Varying a nanobody against a helix-turn-helix protein

The target is a DNA-binding helix-turn-helix protein from Alphaproteobacteria: MNAAQCRMARAALQLGVRELAALASVSPTTITRLERGEPLYDRTVTAIRAALEEAGVIFVDENGEGPGVRLRKG

The starting nanobody binder, numbered sequentially along its chain, is: QVQLVESGGGLVQAGGSLRLSCAASGSTSSLRVMGWYRQAPGKERELVAAILLRLGGTYYADSVKGRFTISRDNAKNTVYLQMNSLKPEDTAVYYCAARGYGGPYNYWGQGTQVTVSS

The predicted pose of the binder on its target:
Amino acid sequence: MNAAQCRMARAALQLGVRELAALASVSPTTITRLERGEPLYDRTVTAIRAALEEAGVIFVDENGEGPGVRLRKG
Amino acid sequence: QVQLVESGGGLVQAGGSLRLSCAASGSTSSLRVMGWYRQAPGKERELVAAILLRLGGTYYADSVKGRFTISRDNAKNTVYLQMNSLKPEDTAVYYCAARGYGGPYNYWGQGTQVTVSS
């Protein structure tokens, strides 16, 4: 999960930075740093990704086009 | 379909406590996130607290941090909002809300009135 994917996921879920940060048990500054492309510990990225996945996002790997997200339907 | 039913609202003196409950029924296996919104007269509905049903992560609005606690009982498909140190500013209709699959909150209860008197 990269900076662009985190922004895409938040938009798709209509989650603010502060709401995502709290749900993932990180500071709002941590989300801002991730979305600026700053390096974070792997466990921190994993925690943010897990919260977004539980809230209903599927992360899509690069496949000739850039990486993205899609919404879970079931 | 999912149905949400709130209970526990009422009249309480400032400094007092109330516990709201929200029971979910129907196709509850689809639920991912539950939370509480409130709407005071003349104001927009605001998110007060939310919880990830599986991972347990929680969100609180700044105005209620340290005073309100959201919790869940997944076996009963129920979430709770423990409201302590209540203030007149907490007076509102409180709505239980849930997210089933990606997107905004899809399911809403009918609301329960909370009135805090001085």

Every structure here is a computed model, and every binding outcome is a prediction rather than a measurement.

For binding to the target, is the binder's CDR2 replacement p.Thr58Trp an upgrade or a downgrade?

Prediction: A downgrade. Thr58 only grazes target Ala22 and Leu23, and with tryptophan the binder has no reliable modelled placement. The large ring may be hard to accommodate there. The starting design remains the template, the best design so far, on which each variant is built.

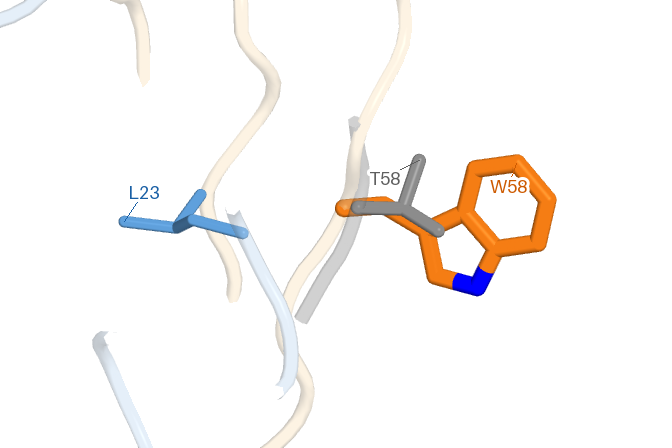
Binder p.Thr58Trp beside target Leu23, with the old side chain gray, the new one orange and the target blue. These views use one predicted model apiece and draw its polar contacts as dashes; the discussion ignores those that don't recur across predictions.

Would you expect p.Ala50Val with p.Arg54Lys, both in CDR2, to loosen this binder's hold on the target?

Prediction: No, the pair tightens it. Binder Ala50 hardly reaches target Leu23, whereas the larger valine rests against it. Lys54 keeps the arginine's packing and backbone hydrogen bond with target Glu54. Added hydrophobic contact is a plausible explanation, but neither replacement is tested alone. Both enter the template.

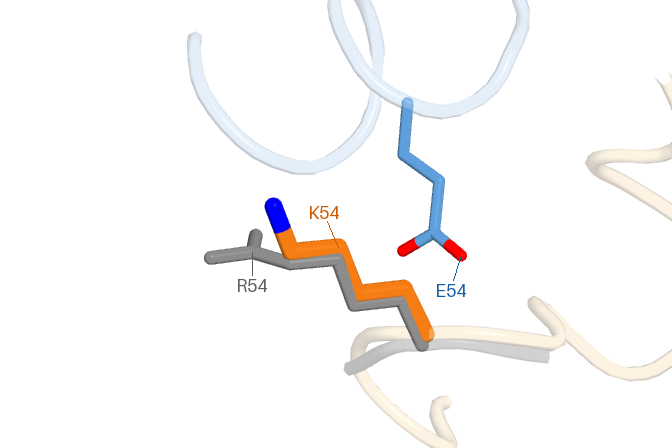
Binder p.Arg54Lys with target Glu54.

I need a binder at least as good as the template. Does the CDR2 variant with p.Leu52Ile and p.Thr58Ile clear that bar?

Prediction: No, it falls far short. Leu52 nestles against target Leu23, Ala51 and Glu54, while Thr58 skims target Ala22 and Leu23. The variant cannot be placed with confidence, so its contacts are unknown. Isoleucine branches closer to the backbone than leucine and may fit position 52 poorly, though either replacement could be responsible.

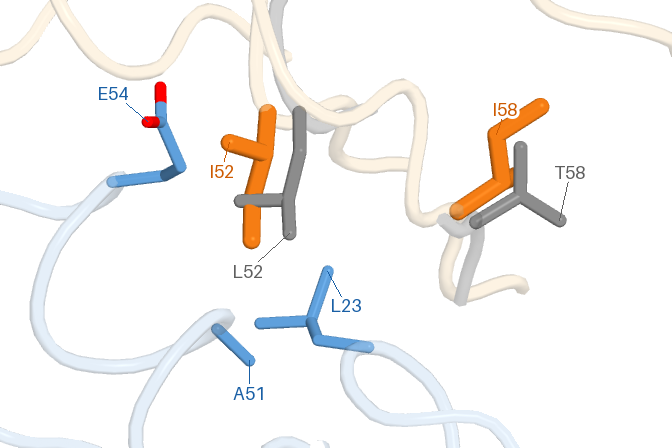
Binder p.Leu52Ile and p.Thr58Ile with target Leu23, Ala51 and Glu54.

Is the CDR1 variant p.Arg32Lys worth pursuing for binding?

Prediction: No, it should bind worse. Both side chains are positive, and both lie against target Glu54. Elsewhere, binder Lys65 now sits near target Arg18. Repulsion between those like charges might contribute, but the contacts at position 32 do not explain the decline. Arg32 stays.

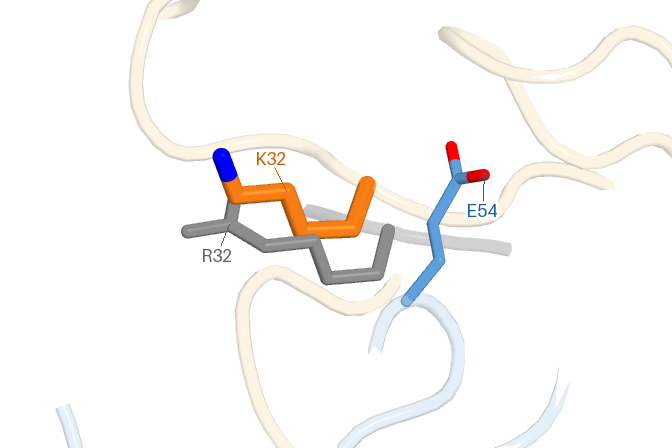
Binder p.Arg32Lys with target Glu54.

Should the CDR2 variant p.Leu55Ile bind the target worse than the template?

Prediction: Yes, worse than the template. Leu55 leans on target Ala50 and Glu54. Isoleucine keeps the backbone hydrogen bond to Glu54 but packs against target Ala51 instead. Binder Val33, Val50 and Tyr59 also lose their packing with target Ala55, Leu23 and Arg18, respectively. This suggests that a change in branching alone can disturb the fit across the interface.

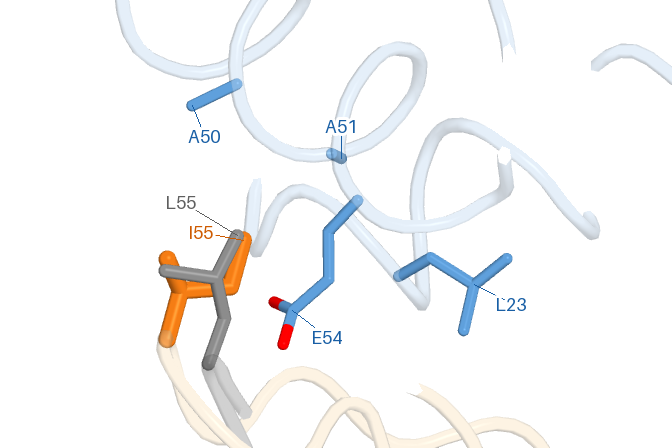
Binder p.Leu55Ile with target Leu23, Ala50, Ala51 and Glu54.

How is the thermodynamic favourability of binding affected by p.Leu31Ile in CDR1?

Prediction: It goes up. Neither leucine nor isoleucine makes lasting contact with the target here, but a hydrogen bond appears between the backbones of binder Gly102 and target Arg72. The effect may be indirect, perhaps through the way the binder's loops settle. Ile31 joins the template.

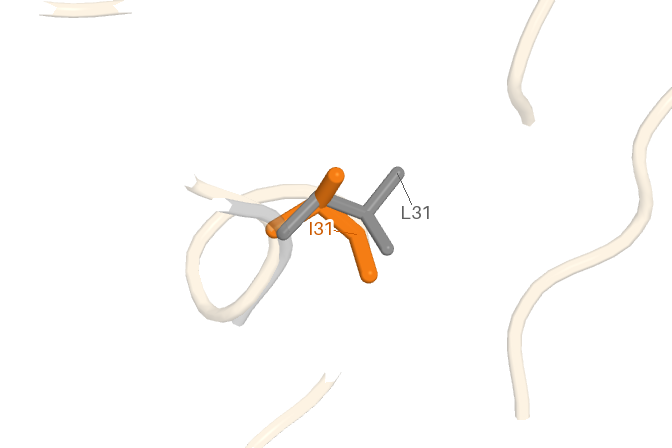
Binder p.Leu31Ile, with no target residue near enough to draw.

For binding to the target, is the CDR3 variant p.Tyr105Trp an upgrade or a downgrade?

Prediction: A downgrade. Neither aromatic side chain touches the target consistently, so the contacts leave this result unexplained. The template keeps Tyr105.

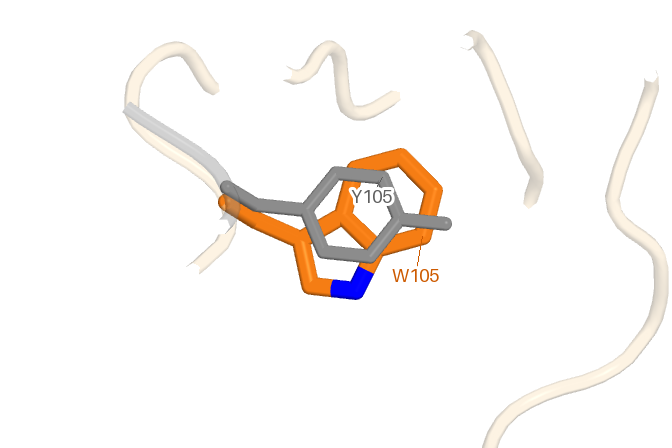
Binder p.Tyr105Trp, with no target residue close enough to show.

Would you expect the CDR2 pair p.Val50Ile and p.Leu53Glu to loosen the binder's hold?

Prediction: Yes, it loosens greatly. Ile50 still meets target Leu23, and Glu53 retains the backbone hydrogen bond to target Glu54. A new negative charge near that glutamate could be unfavourable, or isoleucine could crowd the space valine fills. The unchanged contacts cannot separate these possibilities.

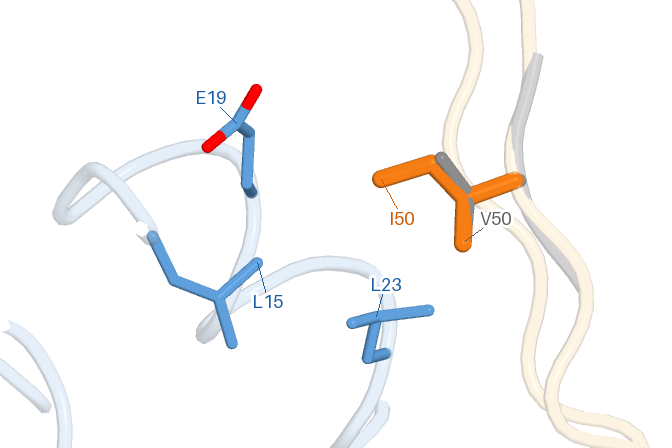
Binder p.Val50Ile with target Leu15, Glu19 and Leu23.

If the bar is binding at least as well as the template, does p.Tyr59Asn in CDR2 clear it?

Prediction: No, it misses by a wide margin. Tyr59 spans target Arg18, Glu19, Ala22 and Leu23, and the smaller asparagine gives up Arg18. Binder Val50 loses its packing against target Leu23, and the hydrogen bonds from binder Arg99 to target Leu13 and binder Gly102 to target Arg72 disappear. Binder Lys65 also approaches the like-charged Arg18. The broad aromatic ring seems to help seat the whole binder.

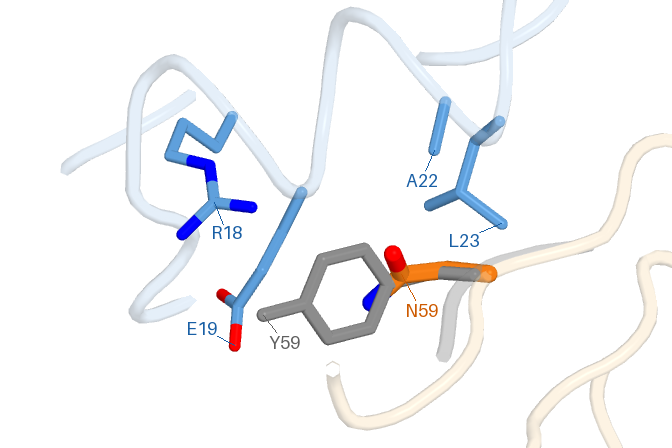
Binder p.Tyr59Asn with target Arg18, Glu19, Ala22 and Leu23.

Is the CDR3 variant p.Pro104Gly worth pursuing for binding?

Prediction: Yes, it should bind better. Proline presses against target Gln14, whereas glycine only brushes it, and the backbone bond between binder Gly102 and target Arg72 is lost. These contacts do not account for the gain. Glycine may let the loop relax into a shape that proline's ring prevents. Gly104 is carried into the template.

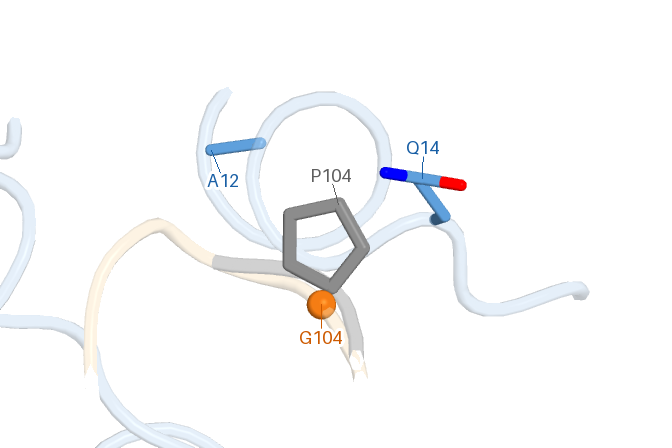
Binder p.Pro104Gly with target Ala12 and Gln14.

Should a variant combining p.Leu55Tyr in CDR2 and p.Gly103Tyr in CDR3 bind worse than the template?

Prediction: Yes, far worse. Tyr55 keeps the backbone bond to target Glu54 but loses leucine's packing against target Ala50 and Glu54. Tyr103 settles on target Leu71, replacing glycine's faint contacts with target Ala12, Leu13, Gln14 and Leu71. Binder Lys54 gains packing with Glu54, while binder Val50 loses it with target Leu23. The rings may displace a close fit, though their effects cannot be separated.

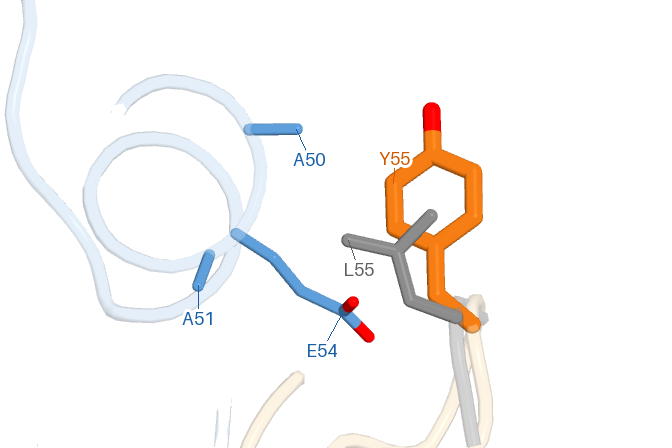
Binder p.Leu55Tyr with target Ala50, Ala51 and Glu54.

What does p.Tyr101Met in CDR3 do to the thermodynamic favourability of binding?

Prediction: It goes down. Tyr101 lightly touches Arg72, Lys73 and Gly74 at the target's end, while methionine packs against Lys73. That firmer contact does not explain a poorer result. Perhaps the rigid ring supports the loop better than a flexible chain does. Tyr101 stays.

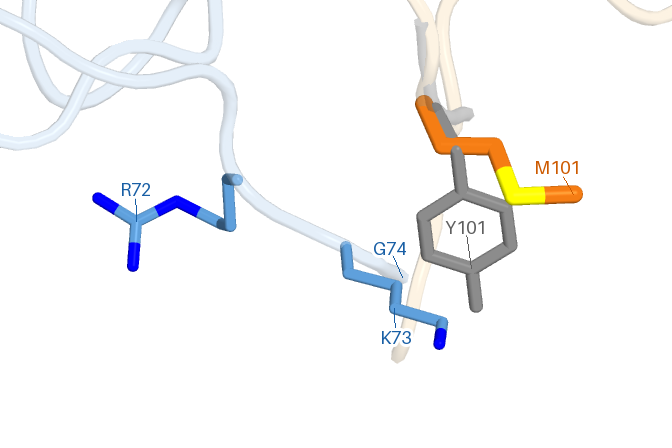
Binder p.Tyr101Met with target Arg72, Lys73 and Gly74.

Is the CDR2 variant with p.Leu52Asn and p.Leu55Gly an upgrade or a downgrade for binding?

Prediction: A large downgrade. Together the leucines cover target Leu23, Ala50, Ala51 and Glu54, and without them no dependable bound arrangement emerges. Asparagine is polar and glycine has no side chain, so lost hydrophobic packing is a likely cause, with each replacement's share unknown.

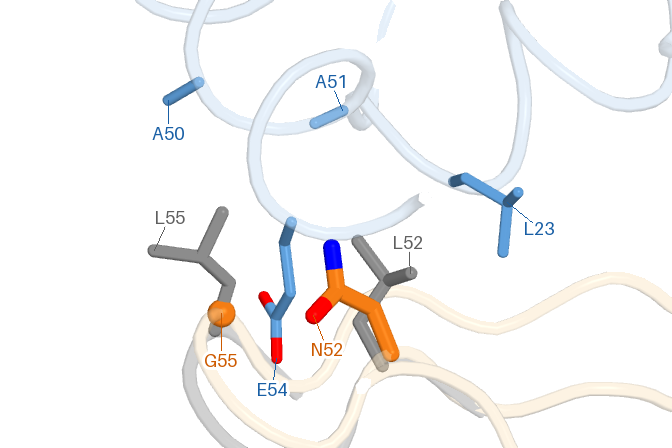
Binder p.Leu52Asn and p.Leu55Gly, laid onto the template's pose, with target Leu23, Ala50, Ala51 and Glu54.

Would you expect p.Leu52Met with p.Lys54Pro, both in CDR2, to loosen the hold on the target?

Prediction: Yes, severely. In the template, Leu52 fits against target Leu23, Ala51 and Glu54, and the Lys54 backbone bonds to Glu54. The variant's position on the target is uncertain. Proline lacks a backbone amide hydrogen and restricts loop shape, which could disrupt that bond, but methionine may also contribute.

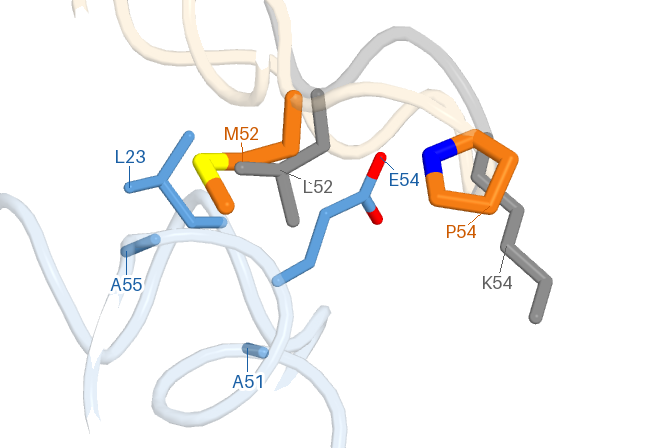
Binder p.Leu52Met and p.Lys54Pro, laid onto the template's pose, with target Leu23, Ala51, Glu54 and Ala55.

I need binding that at least matches the template. Does p.Leu53Ala in CDR2 deliver it?

Prediction: No, it falls far below. Alanine makes the same backbone hydrogen bond to target Glu54 as leucine, so the contacts offer no explanation. The larger hydrophobic side chain may support the loop's own structure.

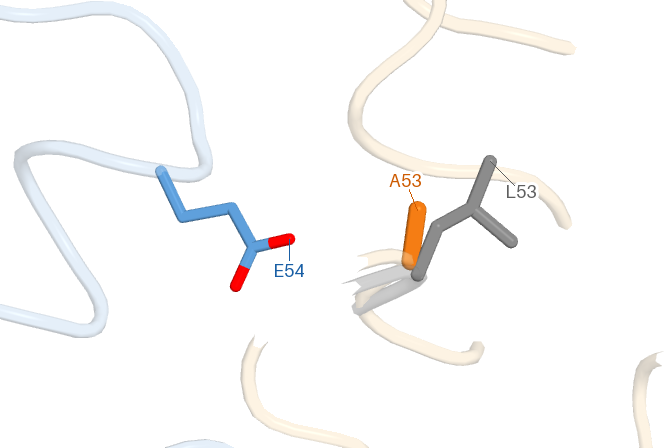
Binder p.Leu53Ala with target Glu54.

Is the CDR2 variant p.Leu55Trp worth pursuing for binding?

Prediction: No, it should bind much worse. Like leucine, tryptophan lies against target Ala50 and Glu54 and keeps the backbone bond to Glu54. The contacts reveal no cause, but alongside the isoleucine result, this suggests that the site prefers leucine's particular size and shape.

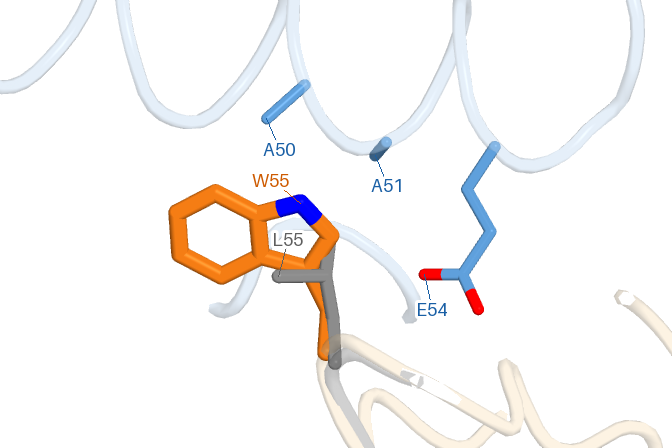
Binder p.Leu55Trp with target Ala50, Ala51 and Glu54.

The best design overall carries p.Leu31Ile, p.Ala50Val, p.Arg54Lys and p.Pro104Gly. It is predicted to bind far better than the starting design, and its interface is modelled with confidence.

Its sequence is: QVQLVESGGGLVQAGGSLRLSCAASGSTSSIRVMGWYRQAPGKERELVAVILLKLGGTYYADSVKGRFTISRDNAKNTVYLQMNSLKPEDTAVYYCAARGYGGGYNYWGQGTQVTVSS

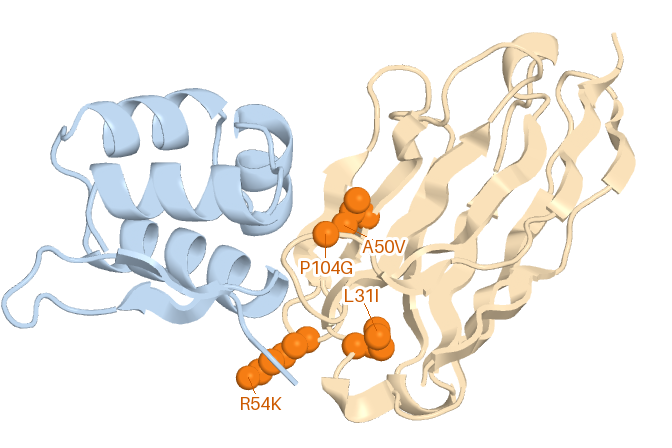
The whole final complex, with the target pale blue, the binder pale orange and side chains that differ from the start as orange spheres.

Against this target, the predictions favour a binder whose CDR2 fits closely against the helices. Leucines at binder positions 52 and 55 cover the patch formed by target Leu23, Ala50, Ala51 and Glu54, while the backbone of binder residues 53 to 55 hydrogen-bonds to Glu54. Binder position 53 does best with leucine, and position 59 with tyrosine's broad ring. Valine at binder position 50 reaches target Leu23, although its benefit is seen only together with Lys54.

Around that core, binder Arg32 lies against target Glu54 and Arg72, despite sharing the latter's charge, and is preferred to lysine. Binder Val33 meets target Ala55, binder Asp62 forms a salt bridge with target Arg18, and binder Arg99 bonds to the backbone of target Leu13, though no variant tests these positions. Where direct contact is faint or absent, the predictions favour Ile31, Tyr101, Gly104 and Tyr105 in the binder.

They argue against isoleucine or a large ring at binder position 55, tryptophan at 58, and shrinking Leu53 or Tyr59. Every variant that alters Leu52 also fares badly, though always with another replacement alongside. Above all, the predictions favour preserving the shape of CDR2's hydrophobic surface over adding bulk to it.